The target was the tRNA (cytidine/uridine-2'-O-)-methyltransferase TrmJ from Alphaproteobacteria.

Target sequence: MAGTDRGREPILGGPAIILVEPQLGENIGAAARAMLNFGLTDLRLVKPRDGWPNPRAKALASRADMVIDNARLFDSTAEAIADLSRVYATTARQRDMSKRVATPAEAADEMRAAYQAGATCGVLFGGERAGLHNDDIVLADTVLTVPLNPAFASINLAQAVLLIGYEWFQTGGIEPASVTGSREAPPASKADLVHLFEHLEDELTESGFFDPTPGKKPVMVRNLRNMLQRAGFTEPDVRTLRGVIKSLAQGRRRRSGVGDAASKDGEDA

Starting minibinder sequence: SDDEREYEDFMEMAVENVEEGGRDGEGGVLVVALLLRYAPKESMRRRYRRRFEEALKKLPPKEAERLRRLLDEALEEFS

Backbone model:
């Protein structure tokens, strides 16, 4: 193997690596090393269980200090992915979910194409024992499944990150030809998508659409979000749907005869 | 499939709301508009349009026309 050439510029850039509730600092540090080996530098941590900063992560990162030192903390998965347009969720088990499934190689090809089209991507990795929760996976566009020996289907967190990093790096020399002006509008960010979903859910709540039985609404909301996410919303799609929601809400207010004045009590008694 | 079951469940709830008319009916129309735009198969979308029209028959003619107009306006926004 040829040695490192210190005079060469490093190849950097690519998807965010998001570790959700990672437990062991050693695994975070090993993941950071794997990331930098393949040019990935955007490390995001959602509620790391042993807190942050983590001296063990720093110690294990060794030559990848910049990844650890620039790591960003978040209180939730939604916050961690808010600026991203395309999100992959790693899981061994989501066969019943209605999402696309990709191998690491397929995901890397897709992320490279999206990256070159100006989109931003991220990959979610769950904690060592619990993995990703359903609420984390719902926000992903695609489930990323590592094909493993079924008898030994568990893989260490840093090993999973290494696999994704390797596949990403393998795509780095491929430049897609810009043969047609792609008319694909930019994909919506996750923040815009969540805001859209909340707008829709608020209007449906006001109309009485959701079952008021305790515990039912969260399940209905999750199913609705998953159903709609299969559409692959772009920025114009979000604007159009928000307009539809607004138009229906405005029609309701005009029907009430009150207008949009600040009257709160419609009781005539 | 399980995916198609989700659409069907939402369509069933939407029909129940449309049949109530008024505020509930407007929520039902919003969900029908989503289903007509985003359901993956044309056969599903055609079936959902028919079920919407059948639900409207249970309403007074003026309310049925009001809700039909709301759906048409929503679908025009998607165009």
């Amino acid at each position: 193997m040829a040695g490192t050439d210190r005079g060469r510029e490093p190849i950097l850039g690519g998807p965010a690596i998001i570790l959700v509730e990672p437990q062991l600092g050693e695994n975070i540090g090993a993941a950071a090393r794997a990331m930098l080996n393949f040019g990935l530098t955007d490390l995001r941590l959602v509620k790391p269980r042993d807190g942050w900063p983590n001296p063990r992560a720093k110690a294990l990162a060794s030559r990848a200090d910049m990844v650890i030192d620039n790591a960003r903390l978040f209180d939730s998965t939604a916050e961690a992915i808010a600026d991203l347009s395309r999100v992959y969720a790693t899981t061994a088990r989501q066969r019943d979910m209605s999402k696309r499934v990709a191998t690491p190689a397929e995901a890397a090809d897709e992320m490279r194409a999206a990256y070159q089209a100006g989109a931003t991507c991220g990959v979610l990795f769950g904690g060592e024992r619990a993995g990703l929760h359903n609420d984390d996976i719902v926000l992903a566009d695609t489930v990323l499944t590592v094909p493993l020996n079924p008898a030994f289907a568990s893989i260490n967190l840093a090993q999973a990150v290494l696999l994704i990093g390797y596949e990403w790096f393998q795509t780095g020399g491929i430049e897609p030809a810009s043969v047609t002006g792609s008319r694909e509008a930019p994909p919506a960010s996750k923040a815009d998508l969540v805001h859209l979903f909340e707008h829709l859910e608020d209007e449906l709540t006001e109309s009485g659409f959701f079952d008021p039985t305790p515990g039912k609404k969260p399940v209905m909301v999750r199913n609705l979000r998953n159903m709609l996410q299969r559409a692959g919303f772009t920025e114009p799609d979000v604007r159009t749907l928000r307009g539809v929601i607004k138009s229906l809400a405005q029609g309701r207010r005009r029907r009430s005869g009150v207008g949009d004045a600040a009257s709160k009590d419609g009781e005539d008694a | 499939s399980d995916d198609e079951r989700e659409y069907e469940d939402f369509m069933e709830m939407a029909v129940e709301n449309v049949e109530e008319g008024g505020r509930d009916g407007e929520g039902g129309v919003l969900v029908v508009a989503l289903l007509l735009r985003y359901a993956p198969k044309e056969s599903m979308r055609r079936r959902y349009r028919r079920r919407f029209e059948e639900a409207l028959k249970k309403l007074p003619p003026k309310e049925a026309e009001r809700l039909r107009r709301l759906l048409d306006e929503a679908l025009e926004e998607f165009s």

All structures and changes in binding reported here were predicted, not measured.

The first variant changed E to T at position 77, in helix 4 of the binder, where the glutamate had rested against target V244. The calculation disfavored it, so the starting design remained the template, the running best on which each variant was built. No reliable bound structure was obtained. Threonine's short, polar side chain may have been a poor partner for the valine.

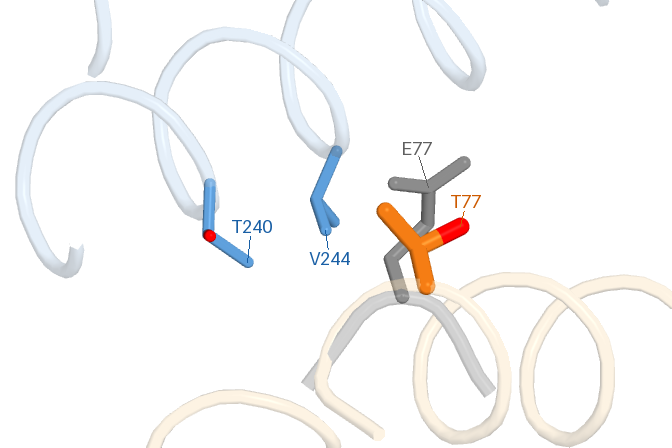
E to T at position 77 near target T240 and V244, with the old side chain in gray, the new one in orange and target residues in blue. These views use one predicted model apiece and draw its polar contacts as dashes; only those that persist from model to model count as bonds in the text.

In helix 1, D was changed to S at position 3. The aspartate had hydrogen-bonded to target S98 and lain against target R230. Predicted binding was essentially unchanged, and the template was kept. Serine still touched R230 but no longer bonded to S98, which suggested that neither this hydrogen bond nor the negative charge contributed much on balance.

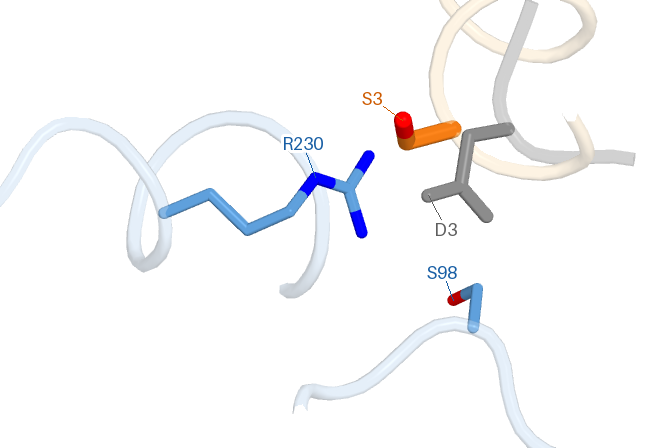
D to S at position 3, with target S98 and R230.

The next mutation was L to I at position 70, a helix 4 residue in contact with target L248. It was predicted to weaken binding and was not retained. The variant could not be placed on the target with confidence. Isoleucine is as large and nonpolar as leucine but branches closer to the backbone, so the shape of the side chain probably mattered here.

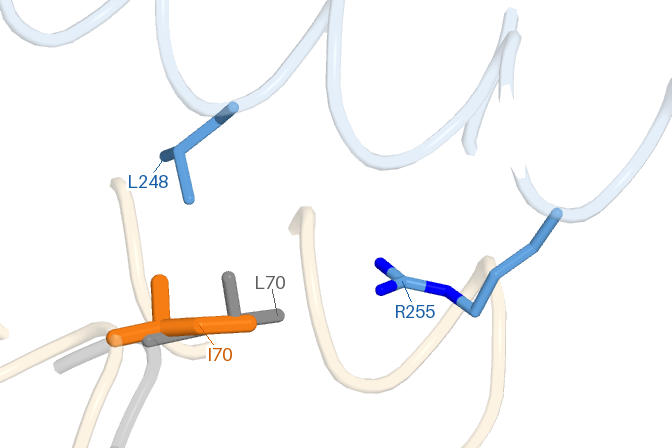
L to I at position 70, with target L248 and R255.

In helix 2, D was changed to L at position 24, where the aspartate had only grazed target S207 and G208. The calculation strongly disfavored this variant, and the template stood. No dependable model of the complex emerged, and the marginal original contacts did not explain so large an effect. Possibly leucine was ill suited to the exposed polar groups where the target's helix gave way to a loop.

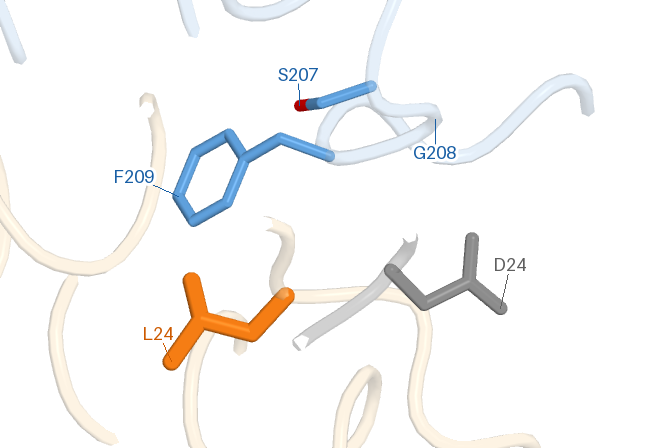
D to L at position 24, beside target S207, G208 and F209.

One variant combined F to Y at position 10 with G to Y at position 27. Binder F10 had sat among target F209, N223, L224 and M227, while binder G27 had made only glancing contact with target L204, S207 and F209. The pair was predicted to weaken binding greatly and was discarded. Its binding arrangement was uncertain. A hydroxyl in the largely nonpolar site around position 10 could have been costly, as could a ring in the space left by glycine, but the two effects could not be separated.

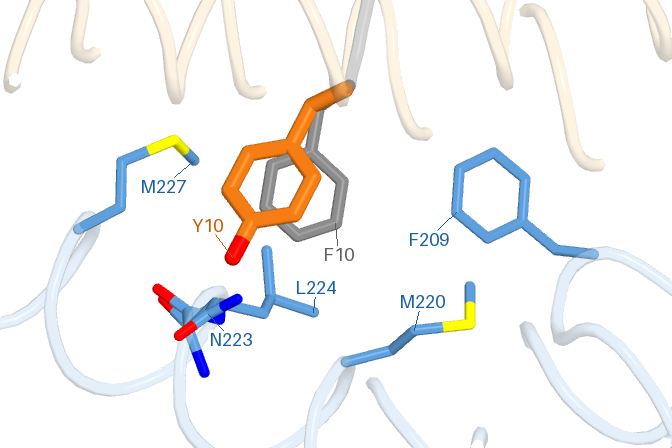
F to Y at position 10, overlaid on the template's pose, with target F209, M220, N223, L224 and M227.

Another variant paired D to A at position 2 with D to I at position 3. Binder D2 had no persistent contact with the target, whereas D3 had bonded to target S98 and touched R230. This variant was favored by the calculation and became the template. A2 likewise made no lasting contact, I3 lay against R230 without the S98 bond, and binder L30 gained a contact with target I245. Isoleucine may have suited the aliphatic part of the arginine, or the removal of two charges from a very acidic segment may have helped. Neither mutation could be credited alone.

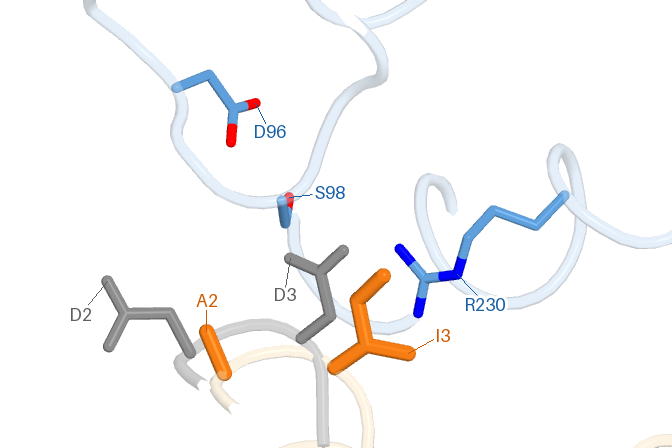
D to A at position 2 and D to I at position 3, with target D96, S98 and R230.

On this template, I to L at position 3 was combined with Y to F at position 7. Binder I3 had contacted target R230, and Y7 had contacted target M227. The calculation strongly disfavored the combination, so I3 and Y7 stayed. There was no trustworthy bound model from which to assign the cause. The tyrosine hydroxyl may have been useful near polar target residues, or the altered branching at position 3 may have spoiled the fit.

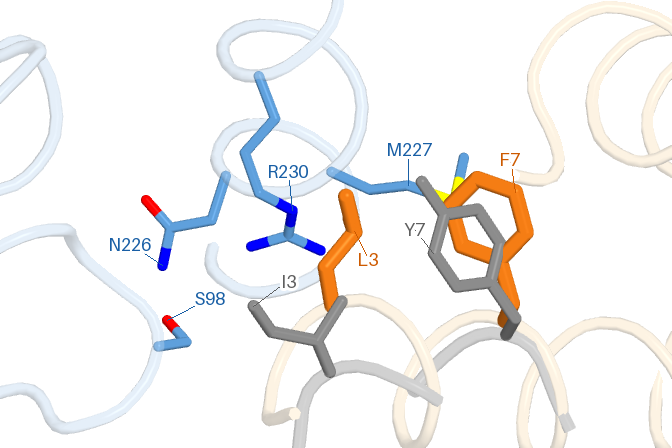
I to L at position 3 and Y to F at position 7, overlaid on the template's pose, with target S98, N226, M227 and R230.

The next variant changed D to R at position 24, replacing the aspartate that had lightly brushed target S207 and G208. It was predicted to strengthen binding greatly and was adopted as the template. Binder R24 formed a main-chain hydrogen bond with the backbone of S207, bonded to the backbone of G208 and lay against that glycine. Because leucine had also removed the negative charge, with the opposite result, charge removal alone was an unlikely explanation. A long, positively charged hydrogen-bond donor probably suited the backbone carbonyls exposed at the end of the target helix.

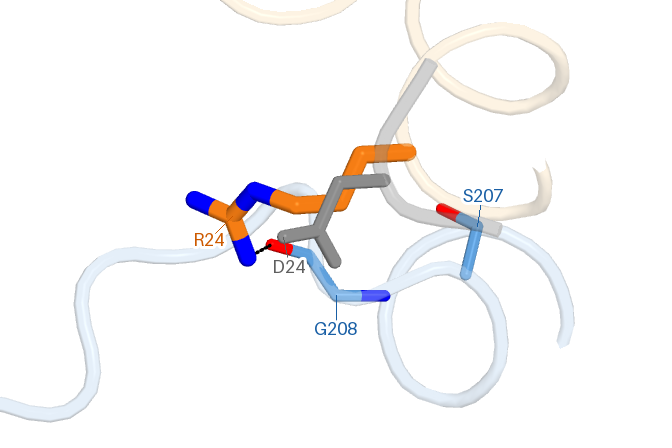
D to R at position 24, beside target S207 and G208.

In helix 4, E was changed to P at position 77. In the current template, the glutamate had touched target V244 and hydrogen-bonded to its backbone and to target S247. The mutation was disfavored by the calculation and was dropped. Proline contacted target T240 and V244 but made neither hydrogen bond, and the neighboring binder F78 lost its contact with V244. Proline lacks a backbone amide hydrogen and may have distorted the end of the helix, shifting F78.

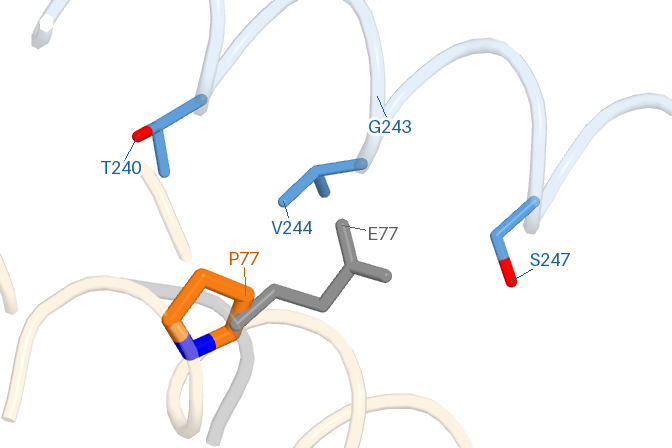
E to P at position 77, with target T240, G243, V244 and S247.

Position 10 was then mutated on its own, from F to I. In this template, the phenylalanine had contacted target N223 and L224. The variant was predicted to strengthen binding and was carried forward. I10 kept both contacts and added target M220 and M227. Elsewhere, binder E6 gained a hydrogen bond to target N226, binder N17 gained one to the backbone of target F209, and binder L34 reached M227. The smaller nonpolar side chain probably let helices 1 and 2 settle more closely onto the target.

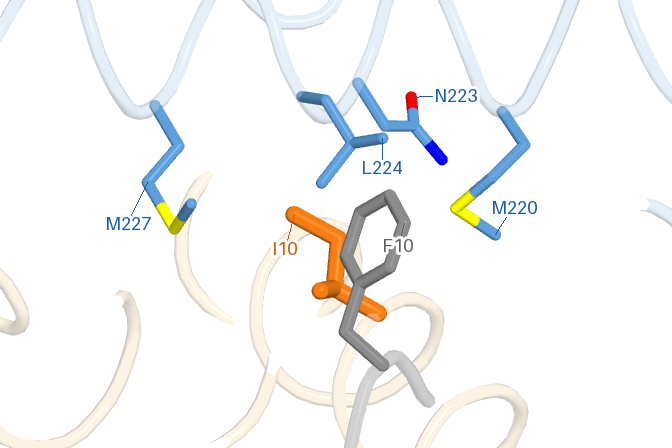
F to I at position 10, among target M220, N223, L224 and M227.

In helix 2, Y was changed to I at position 38, where the ring had lain against target L228, A231 and F233. The calculation showed no clear preference, and Y38 was kept. Isoleucine retained A231 and F233 and exchanged L228 for target M227, while binder R37 gained a salt bridge with target D237. However, binder E6 lost its bond to target N226, and binder Y7 and L34 lost their packing against target R230 and M227, respectively. These gains and losses may have roughly canceled.

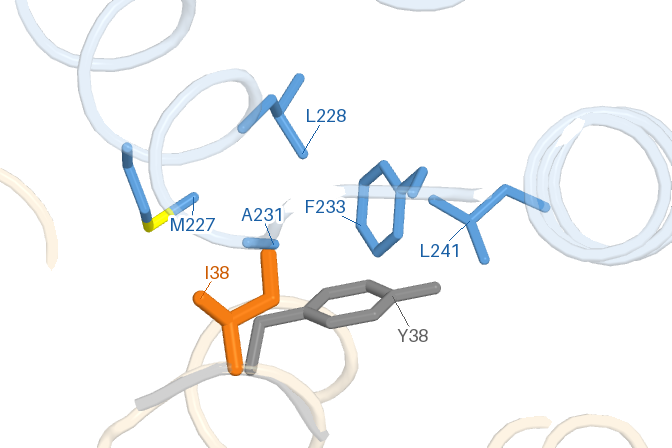
Y to I at position 38, with target M227, L228, A231, F233 and L241.

In the same helix, V was changed to W at position 31. The valine had nestled against target L204 and F209. A large weakening of binding was predicted, and the template was left as it was. The calculation did not settle on a reliable complex. Position 31 lay near the middle of the nonpolar interface, where there was probably too little room for an indole ring.

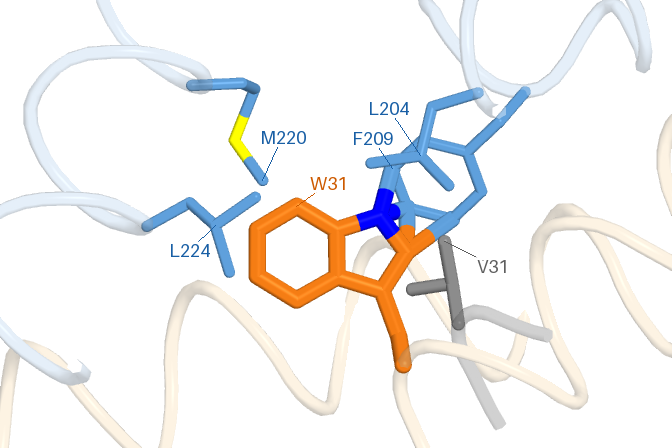
V to W at position 31, with target L204, F209, M220 and L224.

In helix 1, A was changed to M at position 14, where the alanine had just reached target F209. The mutation was about neutral in the calculation and was not adopted. Methionine also made only slight contact with F209, so its extra length apparently added little to the interface.

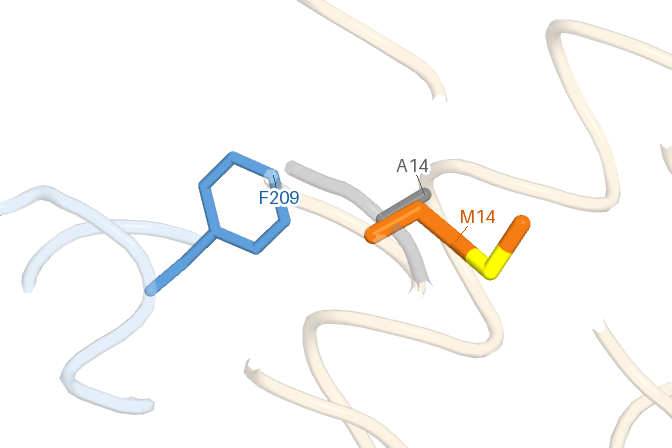
A to M at position 14, near target F209.

Another variant changed E to I at position 77, where the glutamate had contacted target V244 and hydrogen-bonded to target S247. Predicted binding stayed about the same, and E77 remained. Isoleucine preserved the V244 contact without the hydrogen bond, suggesting that the bond was dispensable. Branching near the backbone, which isoleucine shares with threonine, was therefore unlikely to explain the threonine result by itself. The position may instead have needed enough nonpolar surface to cover V244 without disturbing the helix, although the three substitutions were made on different templates.

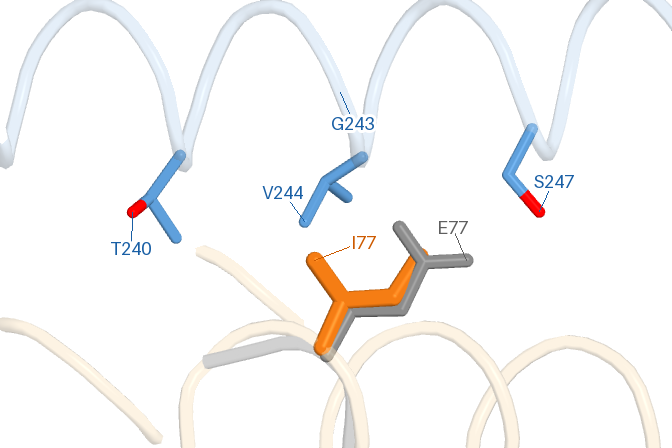
E to I at position 77, with target T240, G243, V244 and S247.

The best design overall carried D to A at position 2, D to I at position 3, F to I at position 10 and D to R at position 24. The calculation strongly favored it over the starting design, and its interface was modeled with confidence.

Final sequence: SAIEREYEDIMEMAVENVEEGGRRGEGGVLVVALLLRYAPKESMRRRYRRRFEEALKKLPPKEAERLRRLLDEALEEFS

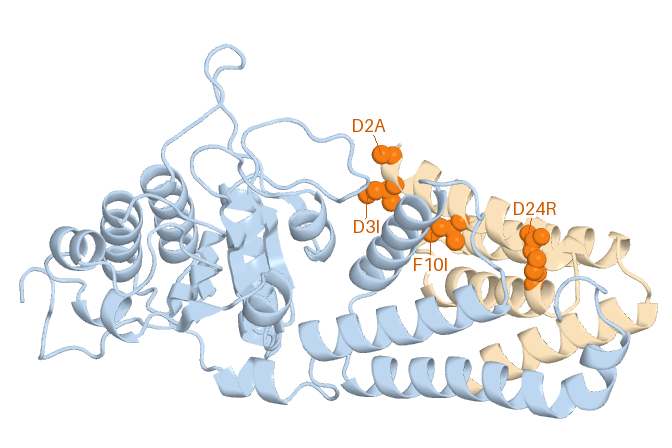
The whole final complex, with the target in pale blue, the binder in pale orange and side chains that differ from the start as orange spheres.

Taken together, the predictions favored a binder with a closely fitted nonpolar face. Binder I10, M13, L30, V31, L34 and L35 covered the target surface around L200, L204, F209, M220, L224 and M227. Binder Y38 extended this face to target F233, and binder L70 and F78 extended it to target L241, V244 and L248. Isoleucine was preferred to phenylalanine at position 10 and was tolerated at positions 38 and 77. At the rim, the calculation favored arginine at position 24, against the backbone of target S207 and G208, and the A2 and I3 pair over two aspartates. Binder E6, Y7, N17 and R23 supplied further polar contacts, although none was tested alone.

The predictions argued against tryptophan at position 31, leucine at 24, isoleucine at 70, and threonine or proline at 77. They also disfavored tyrosines at both 10 and 27, and leucine at 3 together with phenylalanine at 7.